Client: How does the starting nanobody sit on its target, a bacterial four helix bundle protein?

Target: MHIKSHLTFQIIIKHTVGSQFVRAIDSISANIAEGFGRYNKKDKISFYRIARASSYESLDWLEKSKKRHIISAIEYEYIFKILKEMPREINSLIKYTNNNLKI

Starting design: EVQLLESGGGLVQPGGSLRLSCAASGRTSGILFNGWFRQAPGKGREFVATIETFTGRTYYGDSVKGRFTISRDNSKNTAYLQMNSLRAEDTAVYYCAAIYRPSGSGSGYELKEYWGQGTQVTVSS

Computed backbone of the complex, before any changes:
Amino acid sequence: MHIKSHLTFQIIIKHTVGSQFVRAIDSISANIAEGFGRYNKKDKISFYRIARASSYESLDWLEKSKKRHIISAIEYEYIFKILKEMPREINSLIKYTNNNLKI
Amino acid sequence: EVQLLESGGGLVQPGGSLRLSCAASGRTSGILFNGWFRQAPGKGREFVATIETFTGRTYYGDSVKGRFTISRDNSKNTAYLQMNSLRAEDTAVYYCAAIYRPSGSGSGYELKEYWGQGTQVTVSS
């Protein structure tokens, strides 16, 4: 399910909304990885905040794609279920980082 | 919750190779990233490598790029660090880490970092 869901998600994005949506999605994971690799909590949180901003940008592109009739209602719901939780999830990582790292 | 256990550390000669393993147990389906970090005596923790579980995308620290390879076997819930062309400065305790999302309705959105206990790697002639 997990691998299938991810593959389906990337294919839909590439065919329906073009490179800007794909860049926003990719920026979420890239900035989480960058923050994960940073030594101190301020640097970690900075990158996680960028990932959170990218998650909101991705939700905006999703809504535009629906309004422009580029994606079906089924495709919209699938992507939305994945994206709608991401800002909250990234917020929890920021909170964890701030509370549980000394430096 | 998830637990991480490192293995494969040891003594190796300069120029040699070593493969570290990080086995995950417990509720492992929520692991989003695996990472390797290291800490040499008297130094701060240094980033070594990260892999994103879904895409296989990898990121490396500058000091290990080209020599170390991170990979993941999803069927075994295990991340690996292949270390080649080892140098004395690679001597450290190596820690596995993960960013984890618990599965479940409504409450599965909290992300946390989980850390293993570490495994010693010593590079000396």

Consultant: Every structure and binding effect here is a model prediction, not an experimental finding. Numbering runs sequentially along each chain, without an antibody scheme.

The binder's Phe33, in CDR1, lies against a helical patch of target Ser29, Ile32, Ala33 and Phe36. CDR2 reaches target His6, Asp26 and Ala33, while framework residues cover target Phe36, Gly37 and Tyr39. CDR3 touches target Phe36 too, and runs along the helical stretch from Arg88 to Tyr96.

Client: After p.Phe33Trp, how well does the binder bind?

Consultant: Probably less well than the starting design. The binder's Phe33 rests on target Ser29, Ile32, Ala33 and Phe36, whereas tryptophan leaves no reliable pose. The larger double ring may not fit against this helix.

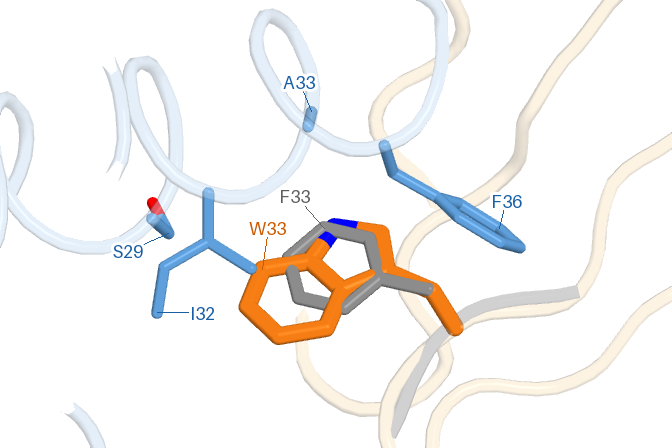
The p.Phe33Trp variant is laid onto the earlier pose, with the old side chain gray, the new one orange, and target Ser29, Ile32, Ala33 and Phe36 blue. Here and below, any dashes link polar atoms that lie close in one sampled model; some don't hold up in repeat predictions, and the text doesn't count them.

Client: What would you expect p.Lys112Arg to do to binding strength?

Consultant: Probably nothing, so lysine stays. Both long, positive side chains lie against target Tyr96 from this CDR3 position, and arginine finds no new partner.

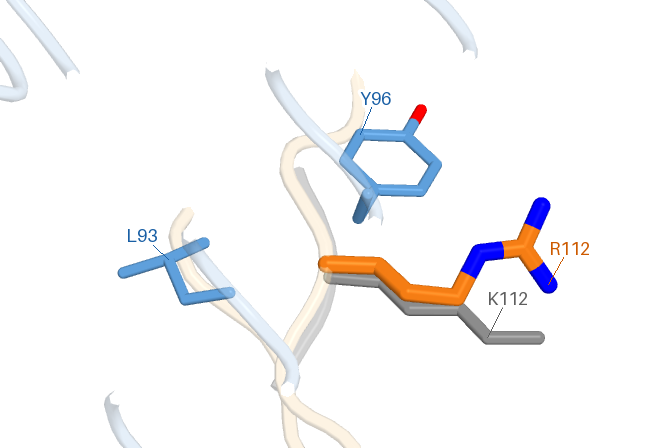
Edit p.Lys112Arg is shown with target Leu93 and Tyr96.

Client: Would p.Glu113Met bind any differently from the best design so far?

Consultant: Yes, more weakly by prediction, and it is dropped. The binder's Glu113, in CDR3, touches target Phe36 and Tyr96, forms a salt bridge with Lys44, and hydrogen-bonds to Tyr48 and, through backbone, to Tyr96. With methionine the pose is uncertain, plausibly because an uncharged side chain cannot replace the carboxylate's bonds.

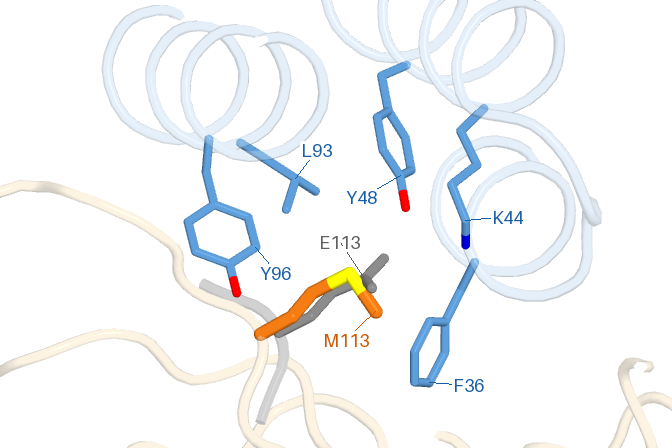
Edit p.Glu113Met is shown with target Phe36, Lys44, Tyr48 and Tyr96.

Client: Would you expect p.Lys112Val to destabilise the complex?

Consultant: No, the complex is likely stabilised, making this the best design so far. Valine keeps the contact with target Tyr96, while the binder's Arg101 stops packing against target Glu89. The contacts don't explain the gain, though a compact, nonpolar side chain may suit the tyrosine ring better than flexible lysine or arginine.

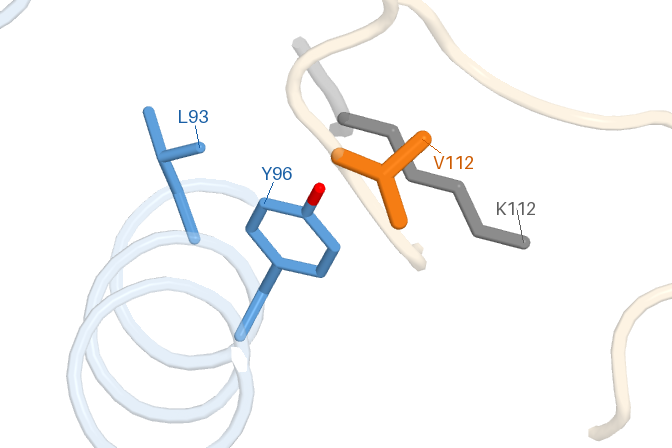
Edit p.Lys112Val is shown with target Leu93 and Tyr96.

Client: The p.Ala98Gln variant and the best design so far bind about equally. True or false?

Consultant: False; it is predicted to bind far worse, so alanine stays. The binder's Ala98, at the base of CDR3, only grazes target Phe36, and glutamine yields no dependable pose. A longer, polar side chain may crowd the binder's own structure here.

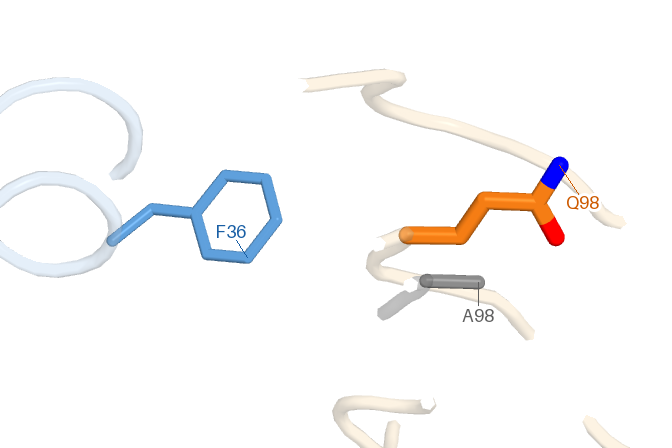
Edit p.Ala98Gln is shown with target Phe36.

Client: How well does the binder bind after p.Phe54Arg?

Consultant: Probably about as well as before, so the edit is not kept. In the best design so far, this CDR2 phenylalanine touches target Met1 and His2. Arginine makes no lasting contact, while the binder's Glu52 gains a hydrogen bond to target Ser29. The ring's contact with the target's N-terminus seems dispensable.

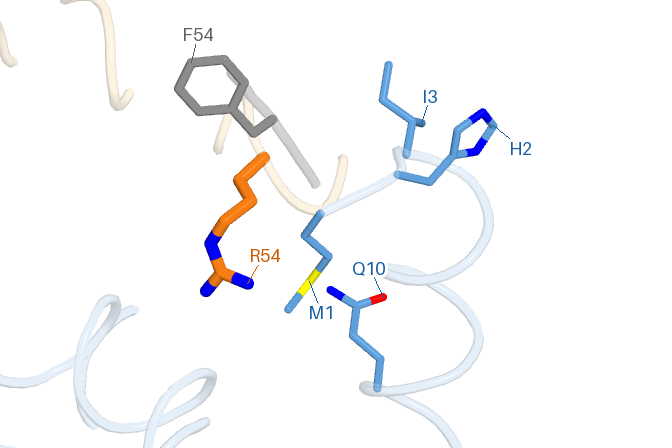
Edit p.Phe54Arg is shown with target Met1, His2, Ile3 and Gln10.

Client: What effect on binding would you expect from p.Tyr59Trp?

Consultant: It probably strengthens it, and this becomes the best design so far. Either ring at this CDR2 position lies on target Ala30 and Ala33. Alanines leave a helix surface fairly flat, which the broader tryptophan may cover better. Elsewhere, the binder's Glu52 gains a hydrogen bond to target Ser29, and its Tyr109 loses touch with target Glu89.

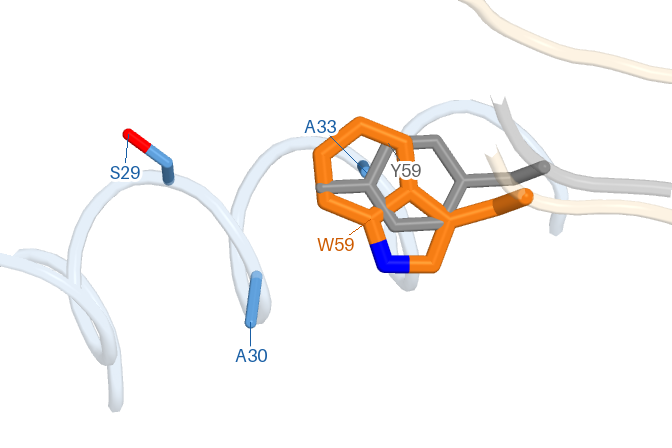
Edit p.Tyr59Trp is shown with target Ser29, Ala30 and Ala33.

Client: Would p.Leu111Tyr change how the binder holds the target?

Consultant: Yes, the predicted hold is far weaker, so leucine stays. The binder's Leu111, in CDR3, nestles against target Glu89 and Leu93 and makes a backbone hydrogen bond to Ser92. Tyrosine gives no trustworthy pose. Its long, rigid ring may not fit between those helical turns.

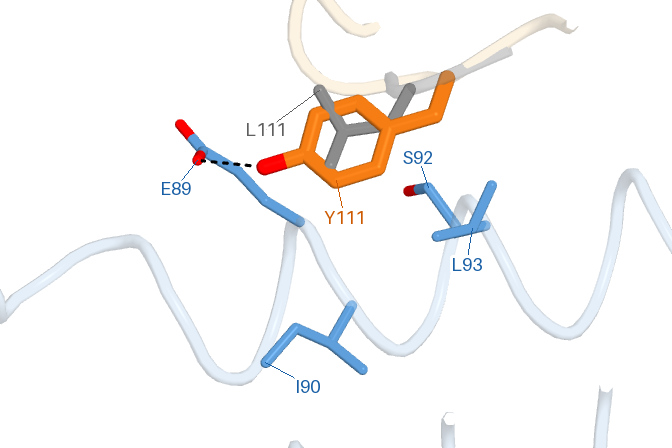
Edit p.Leu111Tyr is shown with target Glu89, Ile90, Ser92 and Leu93.

Client: Would p.Phe54Met destabilise the complex?

Consultant: No, stability likely stays the same, and the edit is left behind. The binder's Phe54 now touches target His6, while methionine has no consistent partner, and the binder's Tyr109 also comes off target Glu85. As with arginine, losing the ring appears to cost little.

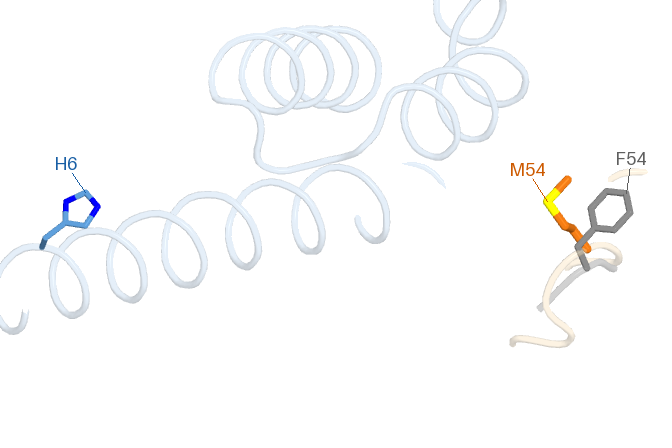
Edit p.Phe54Met is shown with target His6.

Client: True or false: p.Glu52Ser + p.Ile99Trp + p.Tyr109Gly + p.Leu111Tyr binds about as well as the best design so far?

Consultant: False; predicted binding is far worse, and none is kept. Beforehand, the binder's Glu52 hydrogen-bonds to target Ser29, its Ile99 touches target Phe36, and its Tyr109 lies on target Glu85 and Arg88, with a backbone bond to Ser92. Afterwards no pose is convincing. Replacing the binder's Leu111 with tyrosine is very unfavorable alone and could suffice, so the other edits cannot be judged separately.

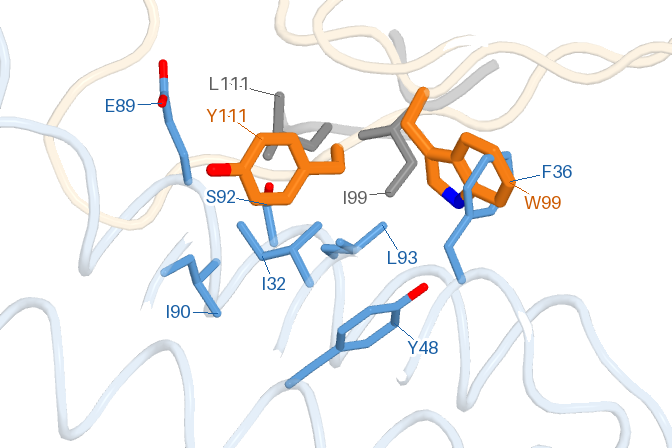
Edits p.Leu111Tyr and p.Ile99Trp are laid onto the earlier pose, with target residues including Phe36, Glu89, Ser92 and Leu93.

Client: After p.Asn34Trp + p.Thr53Val + p.Phe54Ala + p.Ser107Gly, how well does it bind?

Consultant: Probably better than before, and all four carry forward in the best design so far. Binder position 34, in CDR1, just brushes target Phe36 with either side chain. Positions 53 in CDR2 and 107 in CDR3 have no stable target contact before or after. Ala54 gives up the contact with target His6, and the binder's Thr50 gains one with target Ala33. The benefit may come indirectly through loop shape, but no single edit can take the credit.

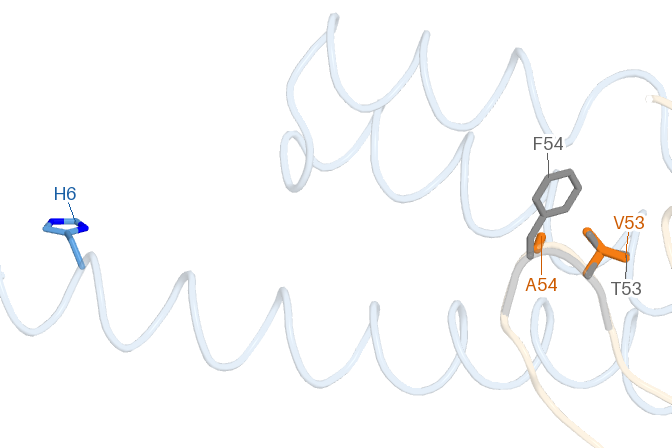
Edits p.Phe54Ala and p.Thr53Val are shown with target His6.

Client: What would p.Arg101Lys + p.Glu110Ile + p.Leu111Phe + p.Val112Thr do to binding strength?

Consultant: Probably weaken it greatly, so the set is dropped. These CDR3 residues all face one target helix. The binder's Arg101 forms a salt bridge with target Glu89, while its Glu110, Leu111 and Val112 lie against target Ser92, Leu93 and Tyr96 respectively. The variant has no well-defined pose. Another aromatic ring at binder position 111 is a suspect, but it is not tested alone.

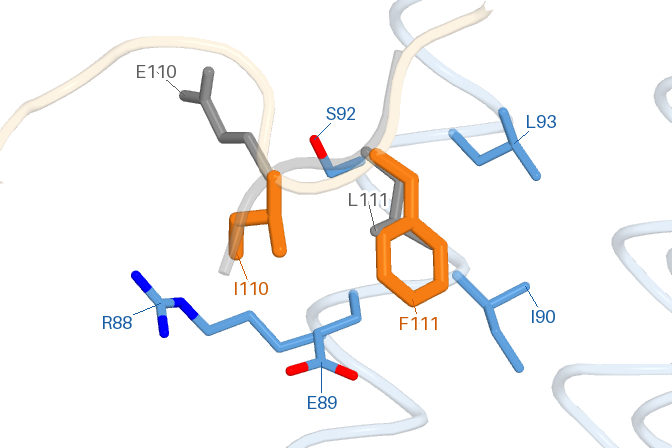
Edits p.Leu111Phe and p.Glu110Ile are shown with target Arg88, Glu89, Ser92 and Leu93.

Client: Would p.Glu52His leave the binder binding any differently?

Consultant: Yes, it is expected to bind more weakly, so glutamate stays. The binder's Glu52, in CDR2, hydrogen-bonds to target Ser29, whereas histidine merely rests against it. A flexible carboxylate is presumably better placed than the ring to make that bond.

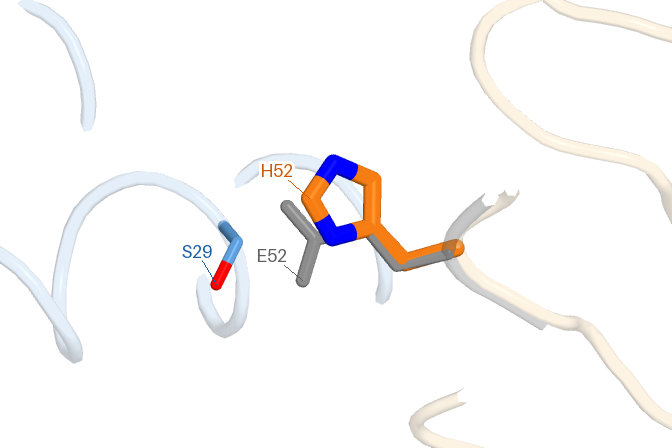
Edit p.Glu52His is shown with target Ser29.

Client: Do you expect p.Gly35Ile to destabilise the complex?

Consultant: Yes, it is likely destabilised severely, and glycine stays. The binder's Gly35, at the end of CDR1, makes only glancing contact with target Phe36, and isoleucine leaves the pose unresolved. Having no side chain, glycine may leave room that the target's ring needs.

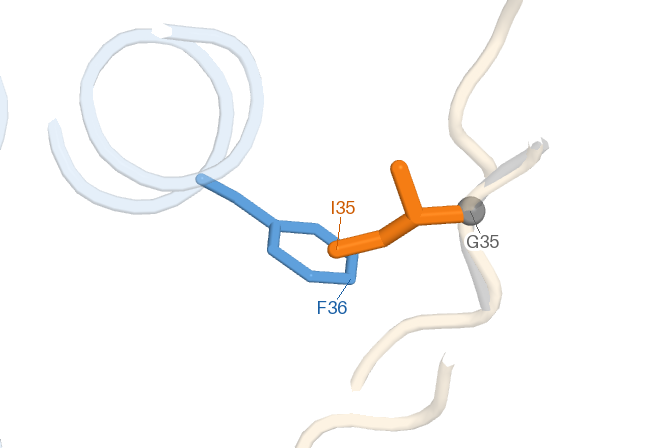
The p.Gly35Ile variant is laid onto the earlier pose beside target Phe36.

Client: The p.Trp59Tyr variant binds about as well as the best design so far. True or false?

Consultant: False; it is predicted to bind worse, so tryptophan stays. The binder's Trp59 spans target Ser29, Ala30 and Ala33 here, while tyrosine reaches only the alanines. The reversal supports the idea that this surface suits the broader ring.

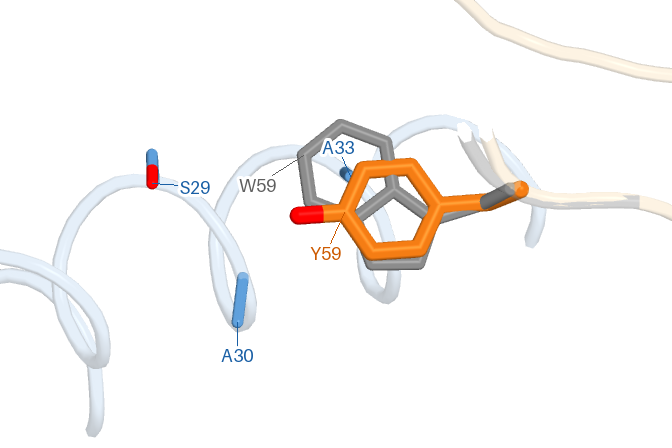
Edit p.Trp59Tyr is shown with target Ser29, Ala30 and Ala33.

Client: With p.Glu113Phe, how well does it bind?

Consultant: Probably far less well, so glutamate stays. Phenylalanine lies against target Leu93 and Tyr96, but gives up the Phe36 contact, the Lys44 salt bridge and the hydrogen bonds to Tyr48 and Tyr96. Together with methionine's result, this suggests that hydrophobic contact cannot replace the polar bonds here.

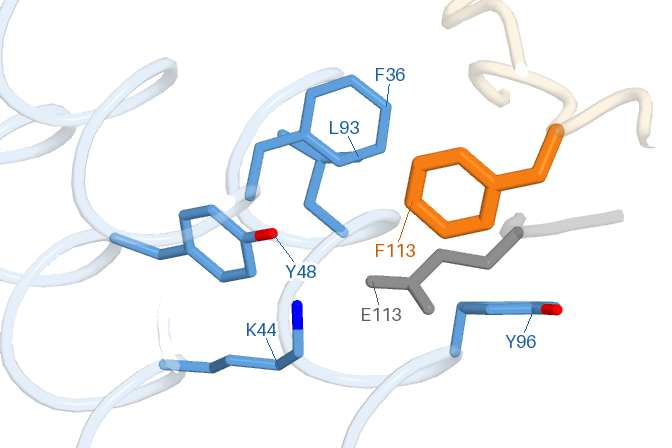
Edit p.Glu113Phe is shown with target Phe36, Lys44, Tyr48, Leu93 and Tyr96.

Client: What do you expect p.Pro102Ser to do to binding, if anything?

Consultant: Probably strengthen it, making this the best design so far. Neither residue at this CDR3 position stays in contact with the target. However, the binder's Tyr109 gains a backbone hydrogen bond to target Arg88, its Ala54 meets target His6, and its Ile99 leaves target Leu93. Removing proline's backbone constraint may let the loop settle better.

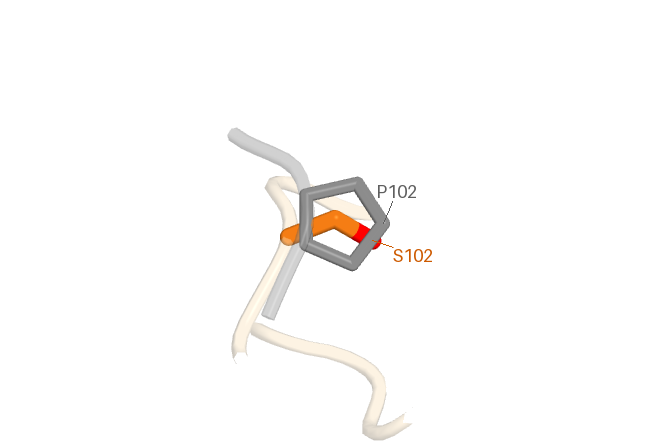
Edit p.Pro102Ser is shown with no target residue close enough to draw.

Client: Would p.Phe33Ile bind any differently from the best design so far?

Consultant: Yes, far more weakly by prediction, so phenylalanine stays. Isoleucine still touches target Ile32, Ala33 and Phe36 but no longer reaches Ser29, and the binder's Ile99 regains target Leu93. Since tryptophan also fares worse, the site seems to suit phenylalanine's particular size and flat shape.

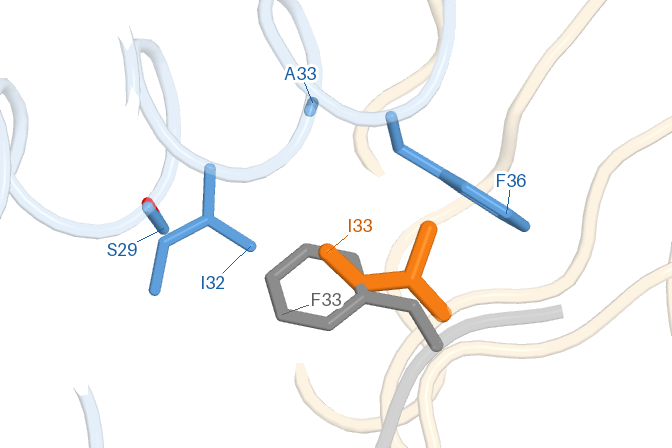
Edit p.Phe33Ile is shown with target Ser29, Ile32, Ala33 and Phe36.

Client: Which design is best overall?

Consultant: The one carrying p.Asn34Trp + p.Thr53Val + p.Phe54Ala + p.Tyr59Trp + p.Pro102Ser + p.Ser107Gly + p.Lys112Val. It is predicted to bind far better than the start, with a confidently modelled interface.

Final design: EVQLLESGGGLVQPGGSLRLSCAASGRTSGILFWGWFRQAPGKGREFVATIEVATGRTWYGDSVKGRFTISRDNSKNTAYLQMNSLRAEDTAVYYCAAIYRSSGSGGGYELVEYWGQGTQVTVSS

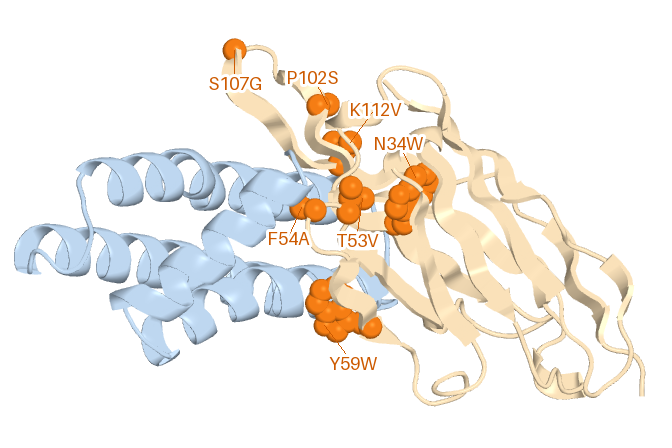
The whole final complex has the target pale blue, the binder pale orange, and side chains that differ from the start as orange spheres.

Client: What does this target want from a binder?

Consultant: On the helix around target Phe36, the predictions favor phenylalanine at binder position 33, broad tryptophan at 59 over the target's alanines, and glutamate at 52 to hydrogen-bond to target Ser29. They favor keeping binder Gly35 and Ala98 small.

Along the helix from target Arg88 to Tyr96, they favor leucine at binder position 111 and compact valine at 112, with serine over proline at 102, further back in the loop. Glutamate at 113 ties this region to target Lys44 and Tyr48. Binder position 54 appears tolerant.

The changes to avoid, by these predictions, are tryptophan or isoleucine at binder position 33, bulk at 35 or 98, histidine at 52, tyrosine at 111, and a hydrophobic replacement for the glutamate at 113.